# Fitting a minibinder to DNA-3-methyladenine glycosylase II

A surface that mixes arginines and lysines with acidic groups, exposed backbone and hydrophobic side chains poses an awkward chemical problem: a binder has to cover the greasy parts without stranding the polar groups beside them. Such was the site on DNA-3-methyladenine glycosylase II from Alphaproteobacteria, the target of this 69-residue helical minibinder.

Target sequence: MNLDIAGDAKKLATSDPHFSELISKIGLPRERYREPTLATLIHIIVSQQISLTAAESIWRKFNAEISNITPNSIINLGAQRLREIGFTRSKSTATLNLCQQMQDKTFDINAISSMDDHNAKNYIMRLRGFGEWSASIFLIFCLGRGDIWPSGDVALQEATRSLKKLSFRPTPKQMDKISLAWQPWRSTAAHLLWHYYAEVVRNKKIKKLEGFQ

Starting binder sequence: MTLREVAREVVREVRAEMGLSDEEDVDEALEFFLEEIGIDPNRRVNLSPEERDELFYLVMAAKQARNRQ

In silico complex, binder last:
Amino acid sequence: MNLDIAGDAKKLATSDPHFSELISKIGLPRERYREPTLATLIHIIVSQQISLTAAESIWRKFNAEISNITPNSIINLGAQRLREIGFTRSKSTATLNLCQQMQDKTFDINAISSMDDHNAKNYIMRLRGFGEWSASIFLIFCLGRGDIWPSGDVALQEATRSLKKLSFRPTPKQMDKISLAWQPWRSTAAHLLWHYYAEVVRNKKIKKLEGFQ
Amino acid sequence: MTLREVAREVVREVRAEMGLSDEEDVDEALEFFLEEIGIDPNRRVNLSPEERDELFYLVMAAKQARNRQ
């Protein structure tokens, strides 16, 4: 299920001229989606805390060992083999716990689609390695939920500071409050603000850093 | 101090703030950040406290963007 970023962005721009100006200056971001599957959840676990190159190396070795990613095949592979492939102890534990829960039917990816956002987020957060931020990212990019605000996202805080010309960097709590004005399209607001961060804010910060002695 | 030396300190601070203490990942995180900003890491810098704070949030945003895919 995909976001209608273009449609939702028009609605945001109608109610908030900051978004209207943002869109006219840098355009709309490209949509990015991943299927909400066991493979996607494992790839997220593998990718935590390491470089893109390291993650892809581990992922490639993993796929060479497992032709069909299922809970049973991963449980049979076992912790030692996952460690040999390059999973850390923590990632191996998280992966096997996820697979065991799917085998035991205490976690069901397909059940998430019928949950509201609050229940879906809490459901995902039951998984080892998934906190509020990463659960929110999964809801936005894998489940296409339209009204998720990823609390604690620093790029969104910095983009909001810059766009609204605030004298302070909003805290996560302050951002949660500010984002209420963007309901029910907070996921699209996040996409627009991530785009603004990448195209405008980060480049300004890098230029300032280049000028330091 | 060089930019590399300051950025390494900041990467450690970001990882501690996020509850992460795996020293192996500090070097990977540092190299990823330095490649992303594209500034000569051997360049000598003397950052004010405010400038160092901005570097902290630049590093944290880069880490989250990486994890967002």
């Amino acid at each position: 299920m995909n976001l209608d970023i273009a449609g939702d962005a028009k609605k945001l721009a109608t109610s908030d001229p900051h978004f209207s100006e943002l869109i006219s200056k840098i355009g709309l971001p490209r949509e990015r989606y991943r299927e909400p599957t066991l493979a996607t959840l494992i790839h997220i676990i593998v990718s935590q805390q390491i470089s893109l190159t390291a993650a892809e190396s581990i992922w490639r070795k993993f796929n060479a060992e497992i032709s069909n990613i299922t809970p049973n095949s991963i449980i049979n592979l076992g912790a030692q083999r996952l460690r040999e492939i390059g999973f850390t102890r923590s990632k191996s534990t998280a992966t096997l716990n996820l697979c065991q829960q799917m085998q035991d039917k205490t976690f069901d990816i397909n059940a998430i689609s019928s949950m509201d956002d609050h229940n879906a987020k809490n459901y995902i957060m039951r998984l080892r390695g998934f906190g509020e931020w990463s659960a929110s990212i999964f809801l936005i990019f894998c489940l296409g939920r339209g009204d998720i605000w990823p609390s604690g996202d620093v790029a969104l805080q910095e983009a909001t500071r810059s766009l609204k010309k605030l004298s302070f960097r909003p805290t996560p709590k302050q951002m949660d409050k500010i984002s209420l004005a963007w309901q029910p399209w907070r996921s699209t607001a996040a996409h627009l603000l991530w785009h603004y961060y990448a195209e405008v804010v980060r480049n300004k910060k890098i230029k300032k850093l280049e000028g330091f002695q | 101090m060089t930019l590399r030396e300051v950025a390494r300190e900041v990467v450690r601070e970001v990882r501690a703030e996020m509850g992460l203490s795996d020293e192996e990942d500090v070097d990977e995180a540092l190299e990823f950040f330095l490649e992303e900003i594209g500034i000569d890491p051997n360049r000598r810098v003397n950052l004010s406290p405010e400038e160092r704070d901005e570097l902290f949030y630049l590093v944290m945003a880069a880490k989250q963007a990486r994890n967002r895919q």

However plausible they look, the structures and binding effects described here were all computed, not measured.

## Step 1: E28Q

If E28Q was introduced into the binder, predicted binding stayed about the same. The glutamate in helix 2 had grazed the target's I50, S51 and A54, and glutamine settled against I50. Removing the charge brought no evident benefit, so the starting design remained the running best.

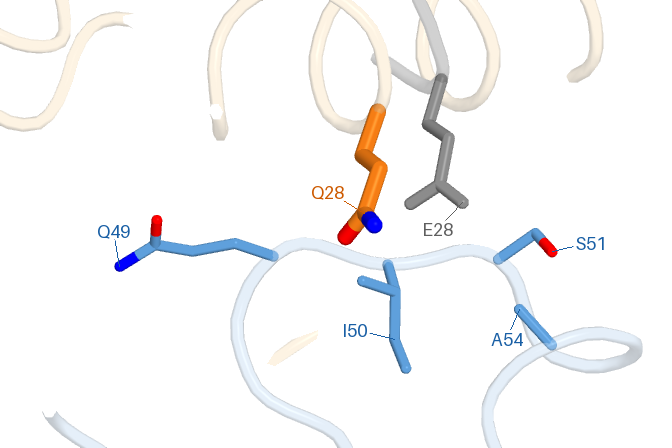
E28Q beside target Q49, I50, S51 and A54, with the old side chain gray, the new one orange and target residues blue. Each close-up shows one of several predicted models, with close polar atoms joined by dashes; some don't hold up in repeat predictions, and the text doesn't count them.

## Step 2: A62I

Introducing A62I gave an improvement in predicted binding. The alanine in helix 3 had no lasting contact with the target, and isoleucine only brushed the target's R202. Elsewhere, binder E24 and L55 picked up target T88 and L209, respectively, while other contacts lapsed, including a salt bridge from binder E54 to target R161. The direct contact hardly explained the gain, though the larger side chain may have changed how the helices sat. A62I was carried forward.

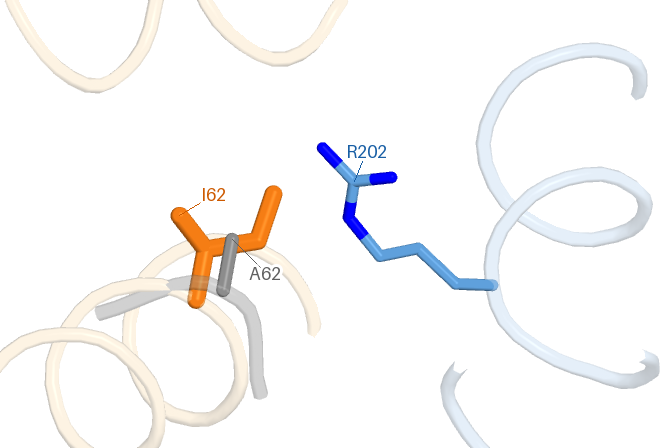
A62I shown with target R202.

## Step 3: K63R

K63R yielded a binder predicted to grip the target about as firmly as the running best. Lysine in helix 3 lay against the target's Q49, and arginine kept that contact while adding a hydrogen bond. Such a bond may merely replace one to water. The mutation was not kept.

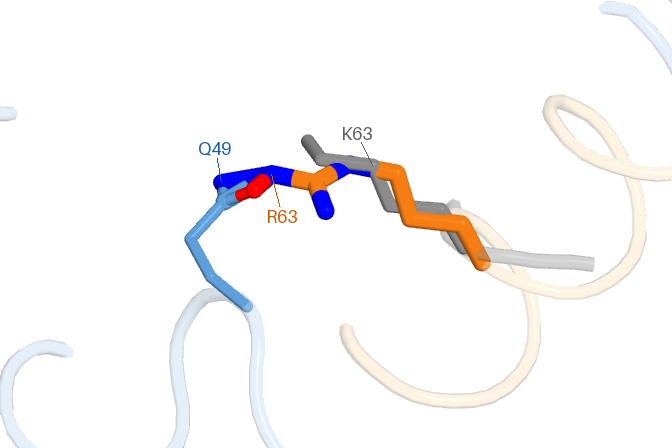
K63R next to target Q49.

## Step 4: R66S

With R66S, modelled binding held steady. The arginine in helix 3 had hydrogen-bonded to the backbone of target I50 and leaned on L52, whereas serine scarcely reached I50. Binder Q69 took up contact with L52, so the arginine's contribution was perhaps small or readily replaced. R66 stayed in the running best.

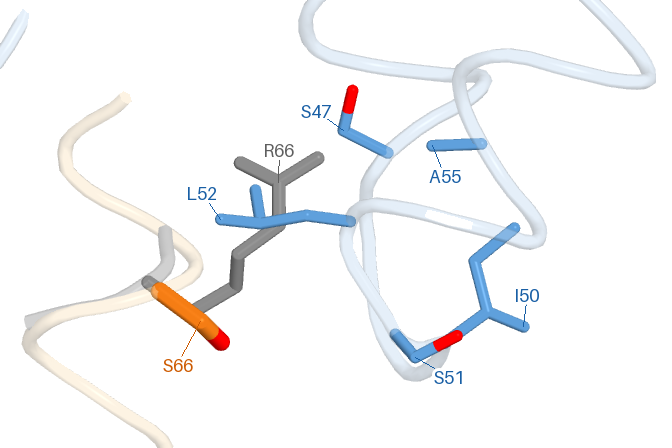
R66S among target S47, I50, S51, L52 and A55.

## Step 5: E36N/R68F

When E36N/R68F was introduced, predicted binding weakened sharply. In helix 2, asparagine gave up the salt bridge from E36 to target R202. Near the end of helix 3, R68 had lain along target W133, I137, F141 and W194 while pairing with D153. Phenylalanine kept I137 and F141 and reached R34, I44 and C142, but lost the tryptophans and the aspartate.

Arginine plausibly suited this pocket because it offers both a flat surface for packing and a positive charge. Since each mutation removed a salt bridge, however, the damage could not be assigned to either alone. Both were dropped.

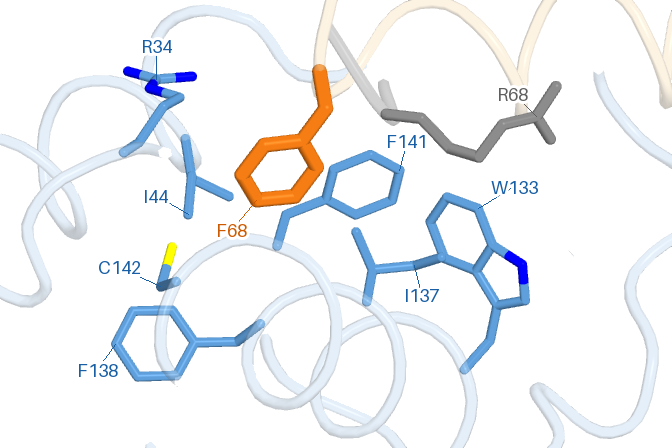
R68F with target residues including R34, I44, W133, I137, F141 and C142.

## Step 6: V45L/R66W

Introducing V45L/R66W brought a decline in computed binding. In the binder's loop, valine had only skimmed target Q213, and leucine rested on F212. Tryptophan at 66 covered target S51 and L52 but lost the hydrogen bond to the I50 backbone, and binder R68 came away from target F141.

Serine had shed the same hydrogen bond without a predicted cost, so the bulk of tryptophan or the change in the loop seemed a likelier cause. Neither mutation was retained.

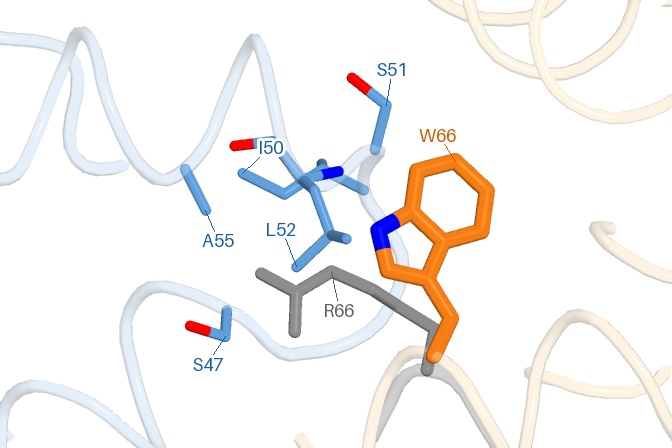
R66W beside target S47, I50, S51, L52 and A55.

## Step 7: E28Q/E54Y

E28Q/E54Y produced a binder expected to hold the target more firmly than the running best. Position 28 touched target I50 both before and after. In helix 3, E54 had paired with target K205 and touched F212, but also sat close to the like charge of E158. Tyrosine hydrogen-bonded to the K205 backbone and nestled among K205, K208, L209 and F212. Binder D25 also gained hydrogen bonds to target T88 and S90.

E28Q alone had made little difference in the starting design, which pointed to the tyrosine as the main contributor. Lysines have long hydrocarbon stems, and a neutral ring could use them while escaping the repulsion from E158. Both mutations joined A62I in the running best.

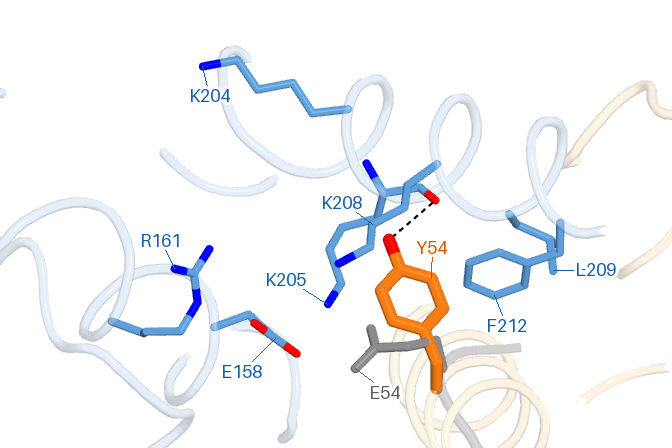
E54Y with target residues including E158, K205, K208, L209 and F212.

## Step 8: Y57R

With Y57R, predicted binding weakened. The tyrosine in helix 3 had rested on target V154 and R169. Arginine lost V154 and placed its positive charge beside R169, making repulsion a reasonable explanation. Y57 was retained.

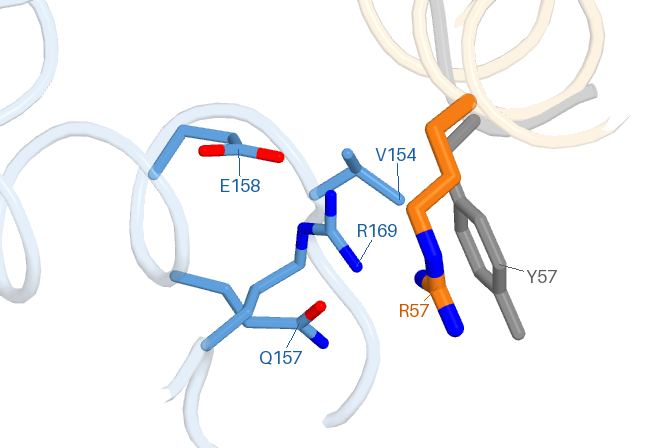
Y57R near target V154, Q157, E158 and R169.

## Step 9: D25E

If D25E was put into the binder, computed binding was largely unchanged. Aspartate in helix 2 had hydrogen-bonded to target T88 and S90, and the longer glutamate held on only to T88. The bond to S90 apparently mattered little, and the running best kept D25.

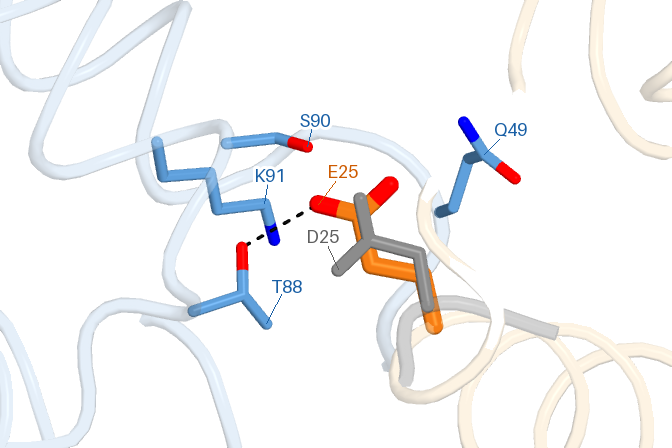
D25E alongside target Q49, T88, S90 and K91.

## Step 10: D25A

Introducing D25A produced no real shift in predicted binding. Alanine lost the hydrogen bonds to target T88 and S90 altogether, while binder A29 gained a backbone hydrogen bond with target Q49. Either the aspartate's bonds were worth little or small rearrangements made up for them. The alanine was not carried forward.

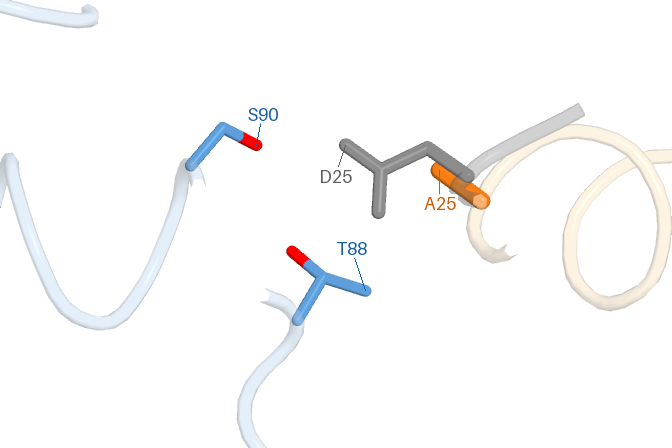
D25A with target T88 and S90.

## Step 11: F32H/Y54W

F32H/Y54W yielded a binder predicted to grip far less firmly than the running best. F32 in helix 2 had spread across target Q49, I50 and S51, but the smaller, more polar histidine kept only I50. Tryptophan at 54 retained target K205, K208 and F212, yet lost L209 and the hydrogen bond to the K205 backbone.

Aromatic rings were evidently not interchangeable at one or both positions, although the paired change could not show which mattered more. Both mutations were discarded.

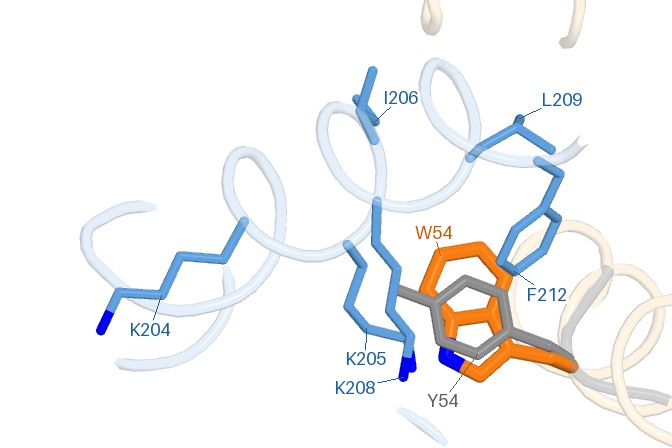
Y54W among target K204, K205, I206, K208, L209 and F212.

## Step 12: R15L

With R15L, modelled binding improved. Arginine in helix 1 had hydrogen-bonded to target Q49, and leucine simply lay against the same residue. That exchange alone did not account for the gain. Leucine has less flexibility to lose on binding, and removing a positive charge may have helped against a site rich in basic residues. R15L became part of the running best.

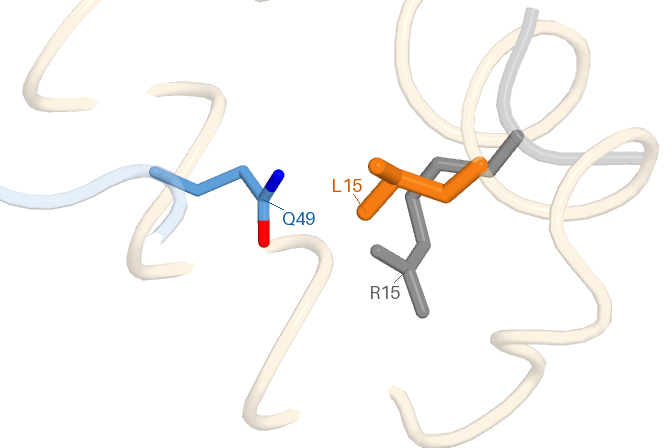
R15L next to target Q49.

## Step 13: Q64M

When Q64M was introduced, predicted binding stayed roughly level. Glutamine in helix 3 had fitted against target W133 and D153 and hydrogen-bonded to the backbone of G152 and V154. Methionine touched all of these residues without making the bonds. Its flexible, unbranched chain may have made up in packing what it lost in polar contacts. Q64 remained in place.

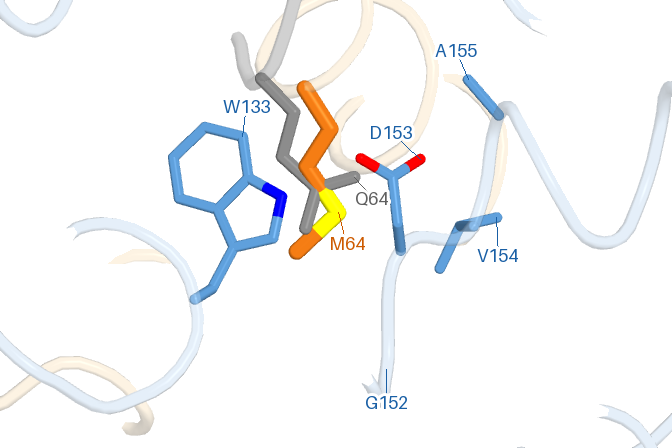
Q64M with target W133, G152, D153, V154 and A155.

## Step 14: D25F/R66Y

Introducing D25F/R66Y led to a drop in expected binding. Phenylalanine traded the hydrogen bonds of D25 for contact with target Q49, T88 and K91, and binder Q28 lost a hydrogen bond to K91. R66 had been bonding to the backbone of target S47 and I50, whereas tyrosine bonded to the backbone of I50, S51 and L52 and lay along them.

These new contacts looked respectable and did not clearly explain the loss. As in step 6, an aromatic residue at 66 accompanied a decline, but again with a second mutation present. The pair was set aside.

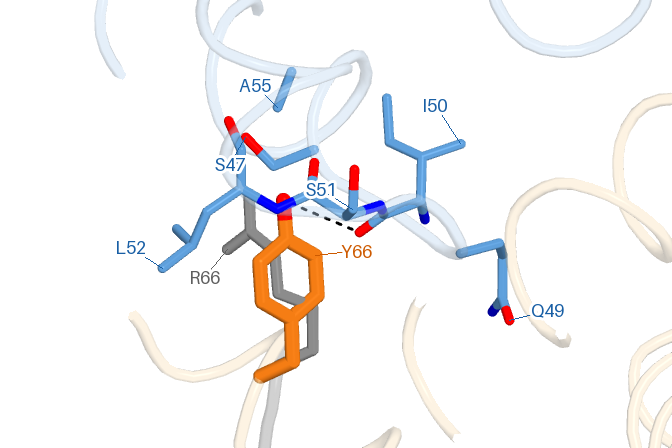
R66Y beside target S47, Q49, I50, S51, L52 and A55.

## Step 15: A61M/Q64L

A61M/Q64L gave a binder modelled as holding the target much less firmly than the running best. In helix 3, A61 had sat against target V154 and Y197, and methionine extended further to A155, E158 and K205. Leucine at 64 stayed on target W133 and D153 but lost the backbone hydrogen bonds. Binder Y54 also slipped off target L209.

Q64M had suggested that those bonds could be spared. Crowding at 61, a poor fit of branched leucine at 64, or both therefore seemed more likely explanations. Neither mutation was kept.

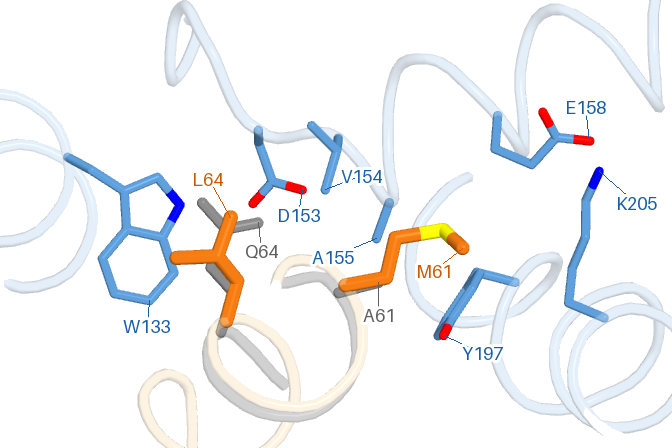
A61M/Q64L with target residues including W133, D153, V154, E158, Y197 and K205.

## Step 16: Y57A

With Y57A, predicted binding held its ground. Alanine made only glancing contact with target V154, E158 and R169, so the tyrosine's packing appeared dispensable. This supported the reading that Y57R had suffered from the added charge more than from the missing ring. The running best was unchanged.

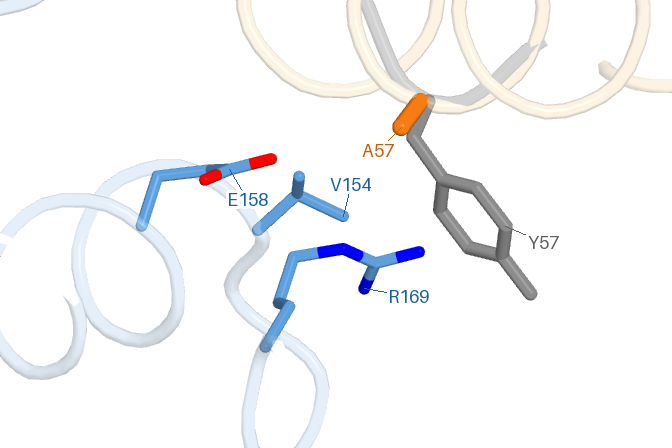
Y57A near target V154, E158 and R169.

## Step 17: E51Q

If E51Q was introduced, computed binding remained much the same. Glutamate and glutamine at this helix 3 position both rested on target F212, a contact that presumably depended on their similar shape and had little need of the charge. E51 was retained.

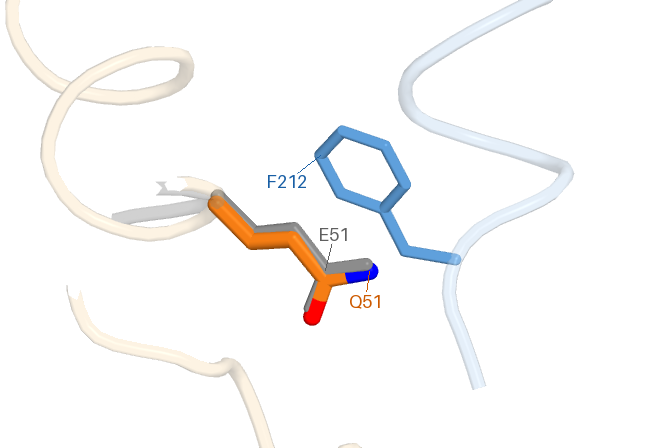
E51Q beside target F212.

## Step 18: K63R

Introducing K63R into the current running best brought no appreciable change in predicted binding. Arginine lay against target Q49 as lysine had, this time without the hydrogen bond seen in step 3. Either basic residue seemed to serve, and K63 stayed.

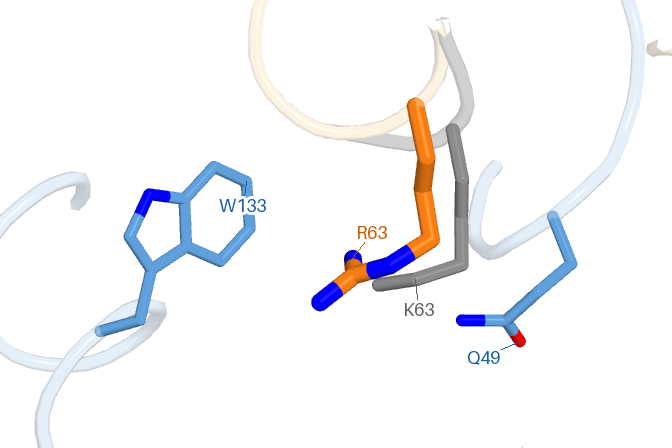
K63R with target Q49 and W133.

## The resulting design and the target's preferences

The best design overall carried R15L/E28Q/E54Y/A62I. It was predicted to bind far better than the starting design, and its interface was modelled with confidence.

Final binder sequence: MTLREVAREVVREVLAEMGLSDEEDVDQALEFFLEEIGIDPNRRVNLSPEERDYLFYLVMAIKQARNRQ

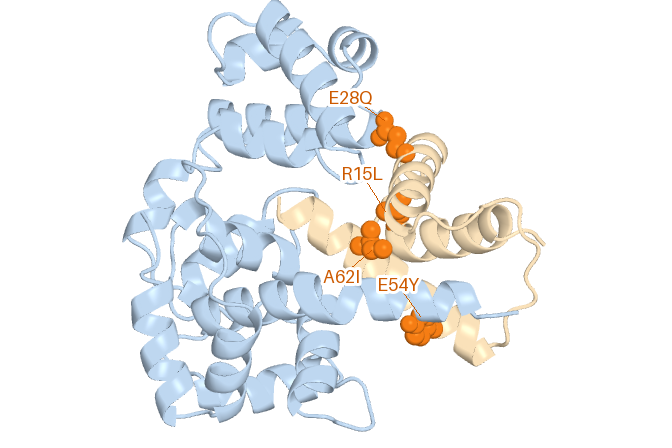
The final complex, with the target pale blue, the binder pale orange and side chains that differ from the start as orange spheres.

In the models, helix 3 carried much of the interface. The predictions favored tyrosine at binder position 54, where it could fit among target K205, K208, L209 and F212 and also reach the backbone. They favored aliphatic side chains at 15 and 62, although the contacts there were sparse, and accepted unbranched glutamine or methionine at 64, beside target W133 and D153.

Paired mutations gave less certain support for keeping a small residue at binder position 61, phenylalanine at 32 against target I50 and S51, an acid at 36 opposite target R202, and arginine at 68 between the target's aromatic residues and D153. Binder positions 25, 51 and 63 tolerated the single changes tried, and 57 and 66 could be trimmed with little predicted cost.

The clearest thing to avoid was a positive charge at binder position 57, beside target R169. The predictions also disfavored the combinations that put tryptophan at 54, an aromatic ring at 66, or methionine at 61 with leucine at 64. Overall, they favored hydrophobic side chains sized to the available space, with the salt bridges to target R202 and D153 left intact.